Scientist: The target is the acyl-coenzyme A thioesterase PaaI from Mesorhizobium.

Target sequence: MAVDAADDTDLIADGWQLVRPSAFVDLIGPFYQRRDEGRTRFCFRVQPKHDNTQGRPHGGMILSFLDEALGLSAHFVRPQETFFTIGFDCQLIGGSVIGDLVVAETQVISATRTLMFIRGDCRVGDRVIASASGTWKRVANKSPW

Starting minibinder: SNYSVSELKEMADDAIDALFEKMLADPSYEKRAEYLEIMKGLGIALGPALEVPDDEVSQEQIDELEKYIEIAKKALQ

The two are predicted to dock like this:
């Protein structure tokens, strides 16, 4: 099913902001973000396009969402700098289904001049479905890959 | 240590950058994984130390910084 504008309206009214699209995020999103009360959160709604043929999002969709969310957290802290993922670990520990709102909450654990260590969990309601951590490296204005 | 806390902090940060460049250049998966692990160790030791003034960095933190700087120097040879 295509993106439903009515679903986006509820998120925006609740204080979520659309994540600025890139070609990849445009394809797999939309993603939303919010920062309030010292919390940094991101979300997406599981859609039919994410389906792994079982009515559930592909594990790769959850990985992609968490990589984006954790990377955006680095950008929130240092918006003038470019960061790339250099290491990323994820445990897919629970399930979700089409229609679920997947919410990630992220935290910068530690940082140096050029590294950021960031973690985050994904939840549907109170249920943790994934946990991730990774390392982001500040790079000159272009991808090192 | 022959180095001040300020110098150890800068040495650790510089080592992170040097290891990153080696990681990009080395074709060996094992060597790339080694560089990444040393960078992470440096970052984990350095990050908390950067949150406090130099004179509040504990001896335990100094020891950990020196340990990873030495590991990094050997890997960068």
């Amino acid at each position: 099913m295509a993106v439903d504008a009515a679903d986006d309206t509820d998120l925006i009214a609740d204080g979520w902001q659309l994540v600025r699209p890139s070609a990849f995020v445009d394809l797999i999103g939309p993603f939303y973000q919010r920062r309030d009360e010292g919390r940094t959160r991101f979300c997406f709604r599981v859609q039919p396009k994410h389906d792994n043929t079982q009515g559930r999002p592909h594990g790769g969709m959850i990985l992609s969402f968490l990589d984006e969310a954790l990377g955006l957290s680095a950008h929130f802290v240092r918006p003038q700098e470019t960061f790339f993922t250099i290491g990323f670990d994820c445990q897919l520990i629970g399930g979700s289904v089409i229609g679920d709102l997947v919410v990630a909450e992220t935290q910068v654990i530690s940082a140096t001049r050029t590294l950021m260590f960031i973690r985050g969990d994904c939840r549907v309601g109170d249920r943790v479905i994934a946990s991730a951590s990774g390392t982001w490296k500040r790079v000159a204005n272009k991808s090192p890959w | 240590s022959n180095y001040s806390v300020s110098e150890l902090k800068e040495m650790a940060d510089d080592a992170i950058d040097a290891l990153f460049e080696k990681m990009l250049a080395d074709p060996s998966y094992e060597k790339r994984a080694e560089y990444l692990e040393i960078m992470k160790g440096l970052g984990i030791a350095l990050g908390p130390a950067l949150e406090v003034p130099d004179d509040e960095v504990s001896q335990e933190q100094i020891d950990e910084l020196e340990k990873y700087i030495e590991i990094a120097k050997k890997a960068l040879q």

All structures and binding effects discussed here are computed predictions, not measurements.

What happens when the binder takes L36E and L50D together?

Colleague: That mutant is predicted to bind worse. In the parent sequence, these helix 2 leucines rest against target I86 and T112, respectively. Carboxylates probably suit those contacts poorly, but the mutant cannot be placed reliably, and neither change can be singled out.

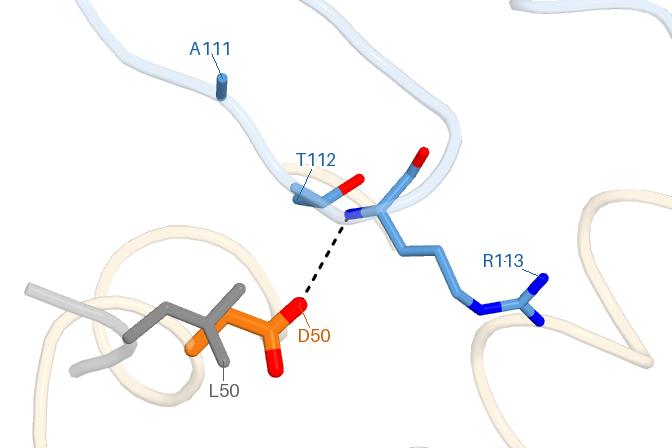
L50D near target A111, T112 and R113, with the old side chain gray, the new one orange and target residues blue. Each close-up shows one of several predicted models, with close polar atoms joined by dashes; only those that persist from model to model count as bonds in the text.

Scientist: What about F20L, in helix 1?

Colleague: Predicted binding is worse. The binder's F20 lies against target I86, K137, V139 and P144. Leucine's placement is uncertain, but it may be too small to cover what the flat ring covers.

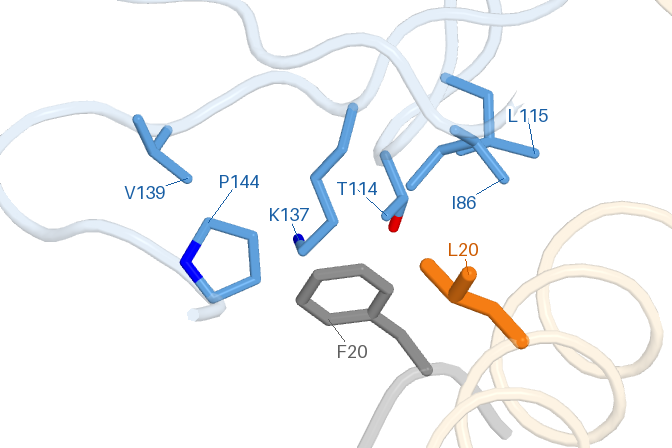
F20L beside target I86, K137, V139 and P144.

Scientist: And D13L with K40S?

Colleague: The pair is predicted to bind far worse. Binder D13 hydrogen-bonds with target R113, including its backbone, while binder K40 leans on target F117. Leucine's side chain cannot hydrogen-bond and serine has little reach, so either could matter, though no dependable complex emerges.

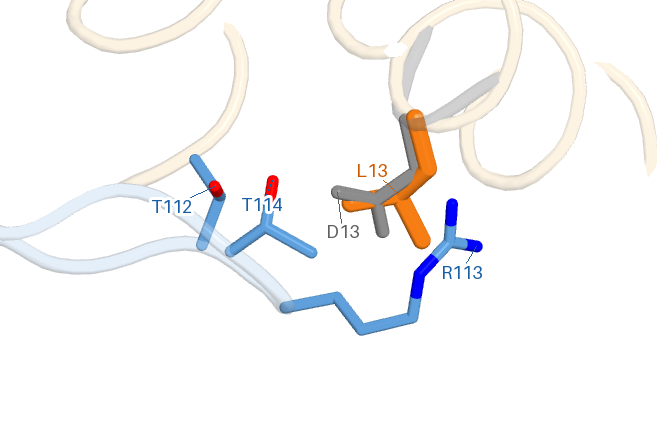
D13L laid onto the earlier pose, near target T112, R113 and T114.

Scientist: How does V52P, in a binder loop, fare?

Colleague: It is expected to bind worse. Neither residue keeps steady contact with the target, so the effect looks indirect, perhaps through a stiffer loop. Binder D13 loses its backbone hydrogen bond to target R113, binder I16 leaves target T112, and binder D17 trades its hydrogen bond to target T114 for simple packing.

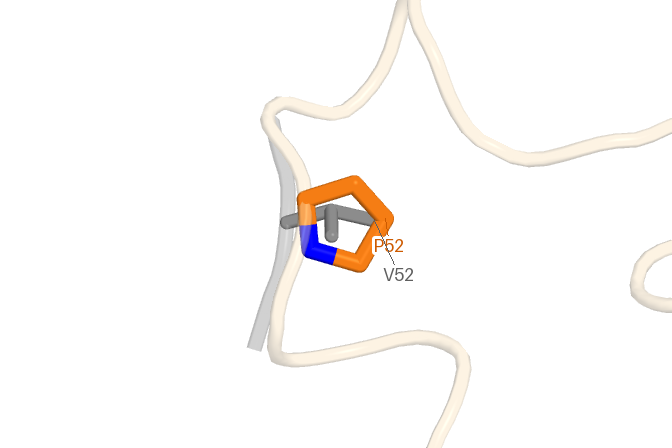
V52P, with the old binder laid onto the new pose.

Scientist: Suppose D14E, F20H and G47E come together.

Colleague: The prediction is far worse binding. In the parent sequence, D14 forms a salt bridge with target R113, F20 covers its patch, and G47 grazes target S110, A111 and T112. A more polar ring or crowding at position 47 could hurt, but the mutant's placement is too uncertain to tell.

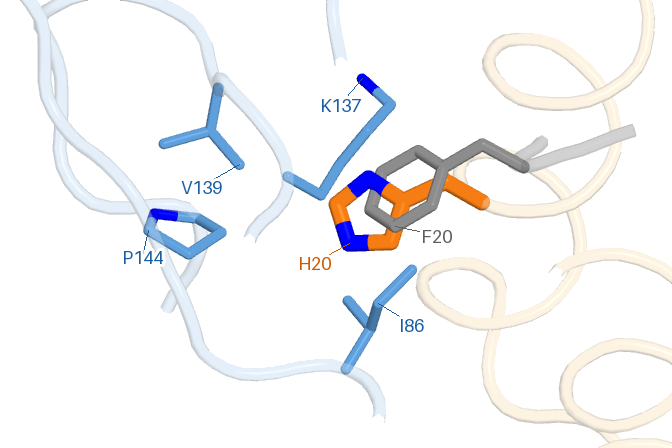
F20H among target I86, K137, V139 and P144.

Scientist: What do F20Y, L24E and Y29D do?

Colleague: Together they are predicted to bind worse. Tyrosine keeps target K137 and V139 but loses I86 and P144, and glutamate gives up leucine's contacts with target P144 and W145. Binder position 29 has no lasting contact either way, so lost nonpolar packing is the likelier cause.

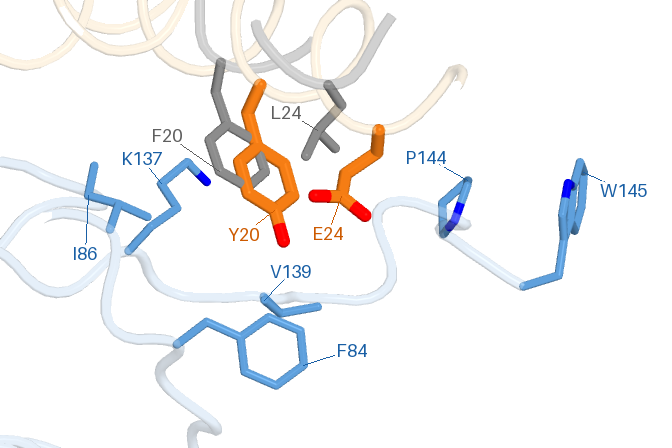
F20Y and L24E with target I86, K137, V139, P144 and W145.

Scientist: And the mutant with I16T, I44K and Q61T?

Colleague: Its modelled binding is worse, with no trustworthy bound arrangement. Binder I16 normally sits against target T112 and L115, and binder I44 against target F117. More polar replacements plausibly weaken that packing. Q61, in helix 3, has no regular target partner to lose.

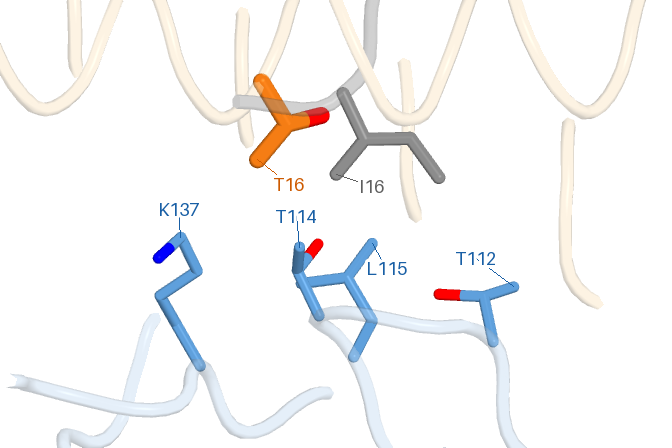
I16T near target T112, T114, L115 and K137.

Scientist: What about I44L alone?

Colleague: It is predicted to bind better and becomes the parent sequence. Both side chains meet target F117, so the contacts don't explain the gain. Leucine's different branching may fit the ring or the helix more comfortably.

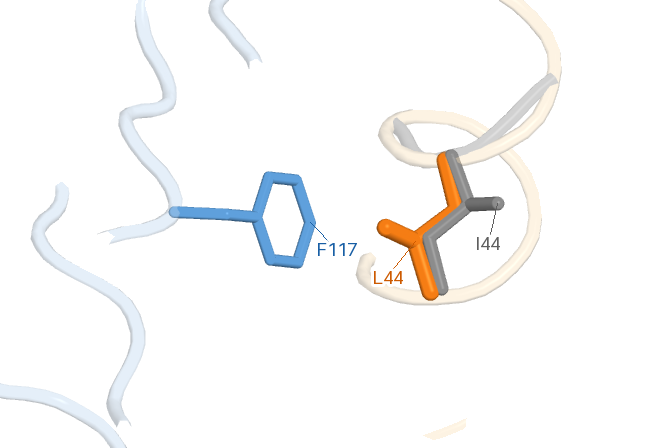
I44L beside target F117.

Scientist: How do P48K and L50Y fare on that background?

Colleague: Better binding is predicted, and both carry forward. Tyrosine reaches target A111 as well as T112, while position 48 loses a faint touch on target S110. Binder E10 gains a salt bridge to target R113, and binder D13 gains hydrogen bonds to target T112 and the T114 backbone. Some contacts go, including binder L36's with target I86. The larger ring may help reseat the binder, but the two changes aren't separated.

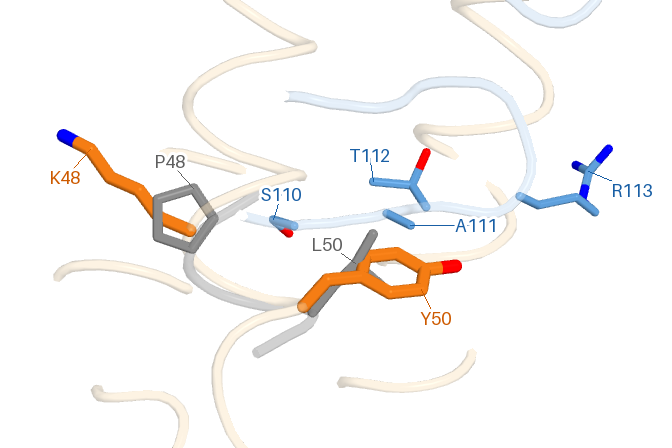
L50Y and P48K near target S110 through R113, with the old binder laid onto the new pose.

Scientist: What follows from D14E with L44M?

Colleague: This mutant is predicted to bind worse. Methionine sits more firmly on target F117, but binder position 14 loses its salt bridge to target R113, and binder D13 loses hydrogen bonds to target T112 and T114. Those losses may outweigh the contacts gained; keeping a charge doesn't guarantee keeping its geometry.

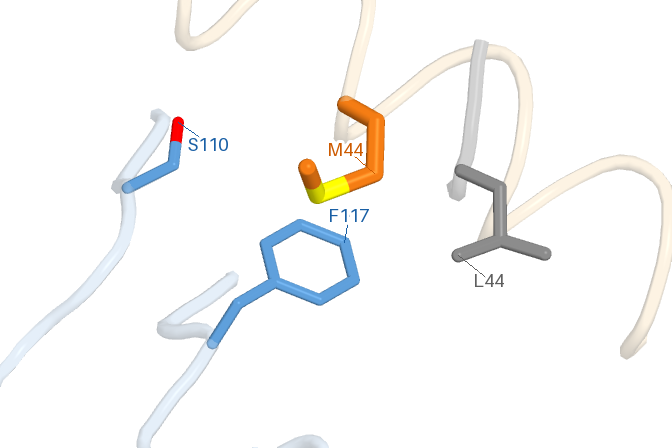
L44M with target S110 and F117.

Scientist: And Y50D by itself?

Colleague: Predicted binding is far worse. The ring's packing on target A111 and T112 disappears, and aspartate finds no stable partner. Target R113 also swaps its salt bridge with binder E10 for one with D13. This spot appears to need a sizeable, uncharged surface.

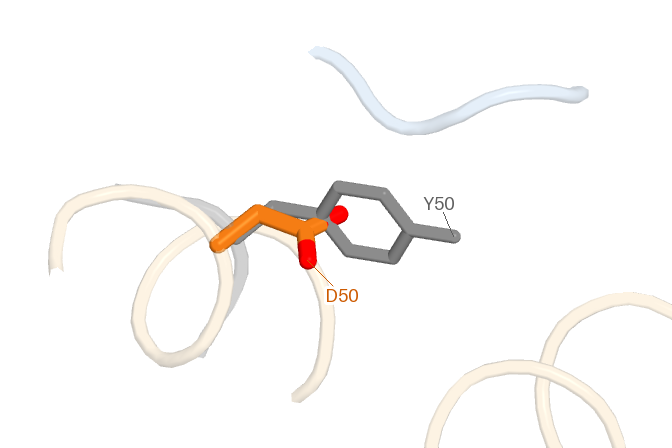
Y50D, with the old binder overlaid on the new pose.

Scientist: What does F20Q do?

Colleague: It is expected to bind far worse. Glutamine meets target F84 and hydrogen-bonds to target K137 and the A140 backbone, but abandons V139 and P144. Binder L24 also loses target P144. The new polar bonds apparently cannot repay the lost hydrophobic cover.

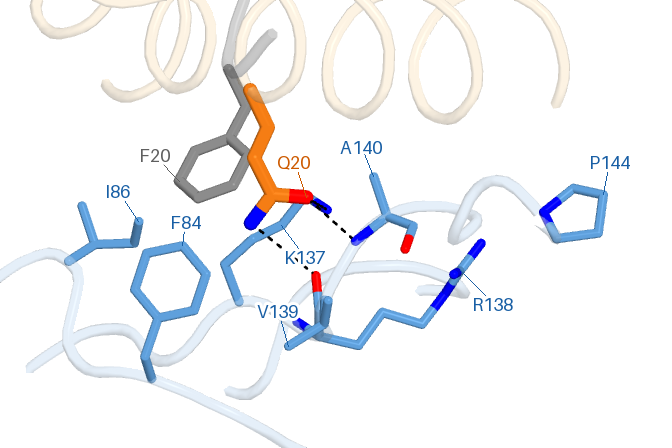
F20Q among target F84, K137, V139, A140 and P144.

Scientist: How about E10W with F20D?

Colleague: That combination is predicted to bind far worse. Tryptophan lies against target R113 and bonds to it through the backbone, but that arginine's salt bridges with binder positions 10 and 17 vanish. Aspartate pairs with target K137 yet loses V139 and P144, and binder L24 leaves target P144 and W145. This resembles F20Q, though E10W may contribute.

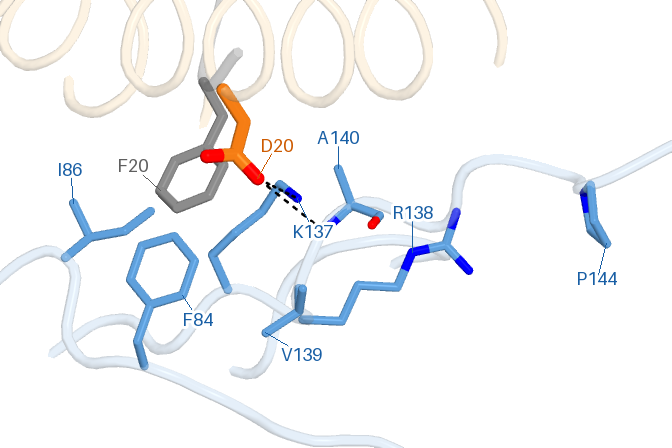
F20D among target F84, K137, V139, A140 and P144.

Scientist: What happens with A33L, G41A and L46A, all in helix 2?

Colleague: The mutant is predicted to bind better, so it becomes the parent sequence. Positions 33 and 41 make no sustained target contact, and A46 only skims target T112, where leucine packed. Elsewhere, binder L36, M39 and L44 settle against target I86, K137 and F117, respectively, while binder G47 loses a backbone hydrogen bond to target S110. Replacing glycine may steady the helix, and trimming leucine may let it shift, but no single change can take the credit.

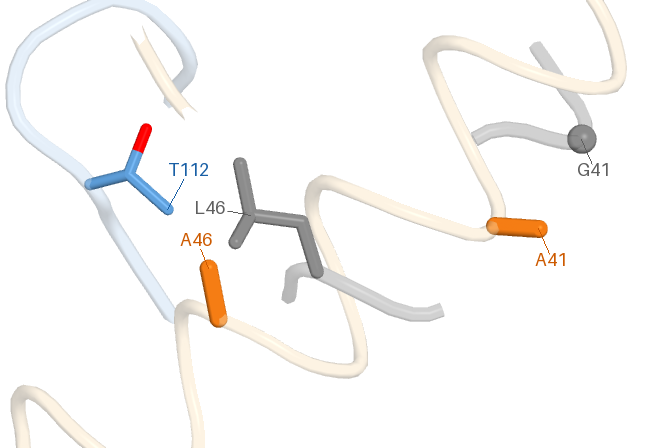
L46A and G41A, shown with target T112.

Scientist: And D17E, M23E and K40V?

Colleague: Computed binding is far worse, with no reliable placement. Binder D17 forms salt bridges with target R113 and K137, whereas M23 only brushes target W145, and K40 target F117 and T135. Lengthening the acid could spoil those bridges, though the other changes remain suspects.

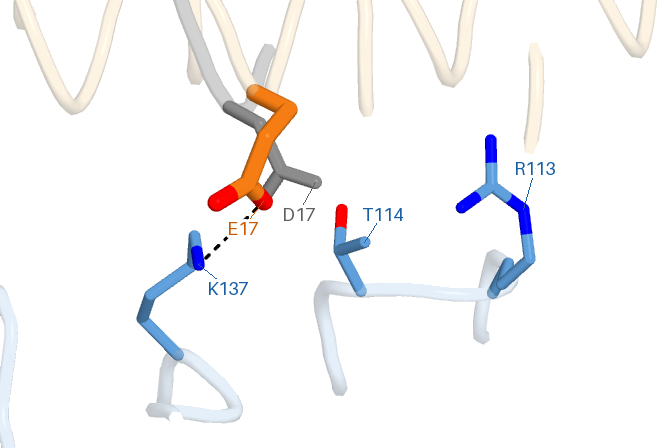
D17E near target R113, T114 and K137.

Scientist: What comes of L36D with G47F?

Colleague: They are predicted to bind far worse. Phenylalanine spreads across target residues including S110, T112, L115 and F117, yet aspartate hardly reaches target I86, and binder M39 and L44 lose their packing. The ring may wedge helix 2 away, or the acid may be unwelcome beside isoleucine.

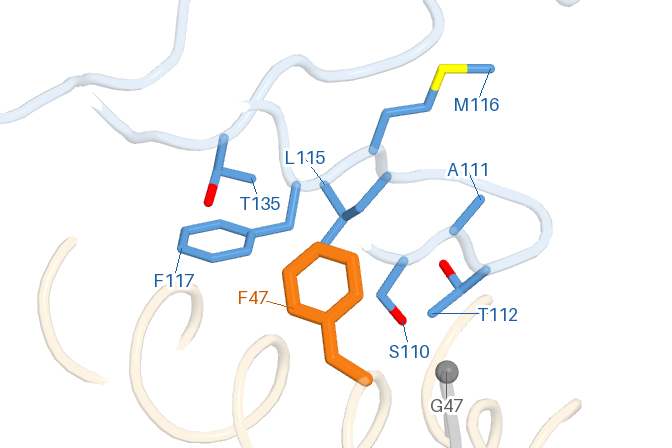
G47F with target S110, A111, T112, L115, M116, F117 and T135.

Scientist: And I16R?

Colleague: Far worse binding is predicted. Binder I16 nestles against target L115 and K137. A long, positive side chain probably fits badly beside a leucine and a lysine, although there is no convincing complex to inspect.

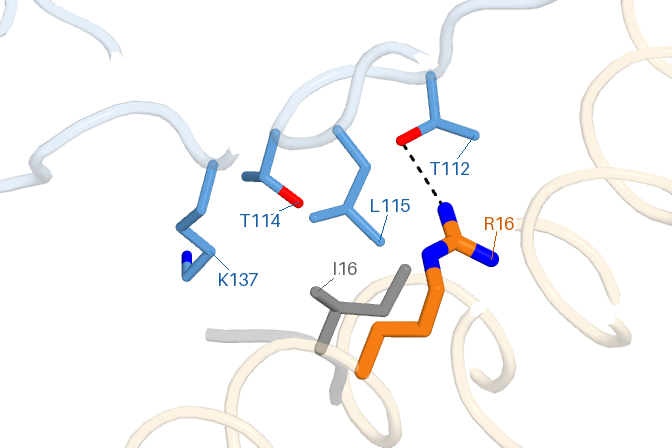
I16R near target T112, T114, L115 and K137.

Scientist: Which design comes out best overall?

Colleague: The one carrying A33L, G41A, I44L, L46A, P48K and L50Y. It is predicted to bind far better than the start, with a confidently modelled interface.

Final sequence: SNYSVSELKEMADDAIDALFEKMLADPSYEKRLEYLEIMKALGLAAGKAYEVPDDEVSQEQIDELEKYIEIAKKALQ

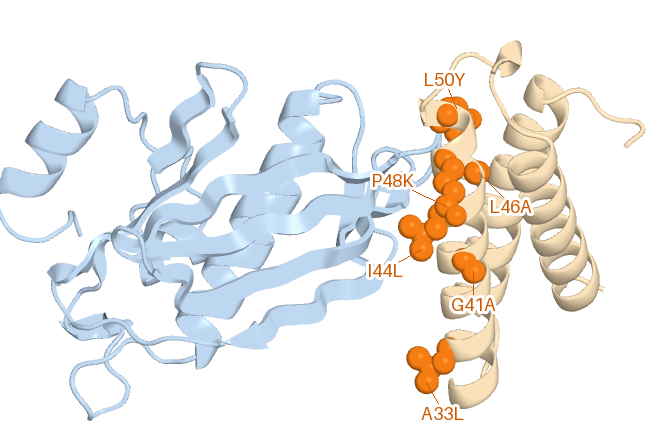
The final complex, with the target pale blue, the binder pale orange and side chains that differ from the start as orange spheres.

Scientist: So what does this target want from a binder?

Colleague: On helix 1, the predictions favor acids beside a hydrophobic strip. Binder E10, D14 and D17 pair with target R113, D17 also reaches target K137, and D13 hydrogen-bonds to the target's loop from T112 to T114. Binder I16 meets target L115, F20 covers target K137, V139 and P144, and L24 meets target W145. Phenylalanine is preferred to leucine and strongly preferred to glutamine at position 20.

On helix 2, they favor uncharged packing: L36 on target I86, M39 on target K137, leucine over isoleucine at 44 on target F117, and Y50 on target T112. They argue against arginine at binder position 16 and aspartate at 50. Acids at 36, bulk at 47 and longer acids at 14 or 17 also look unfavorable, though that evidence comes only from combined changes.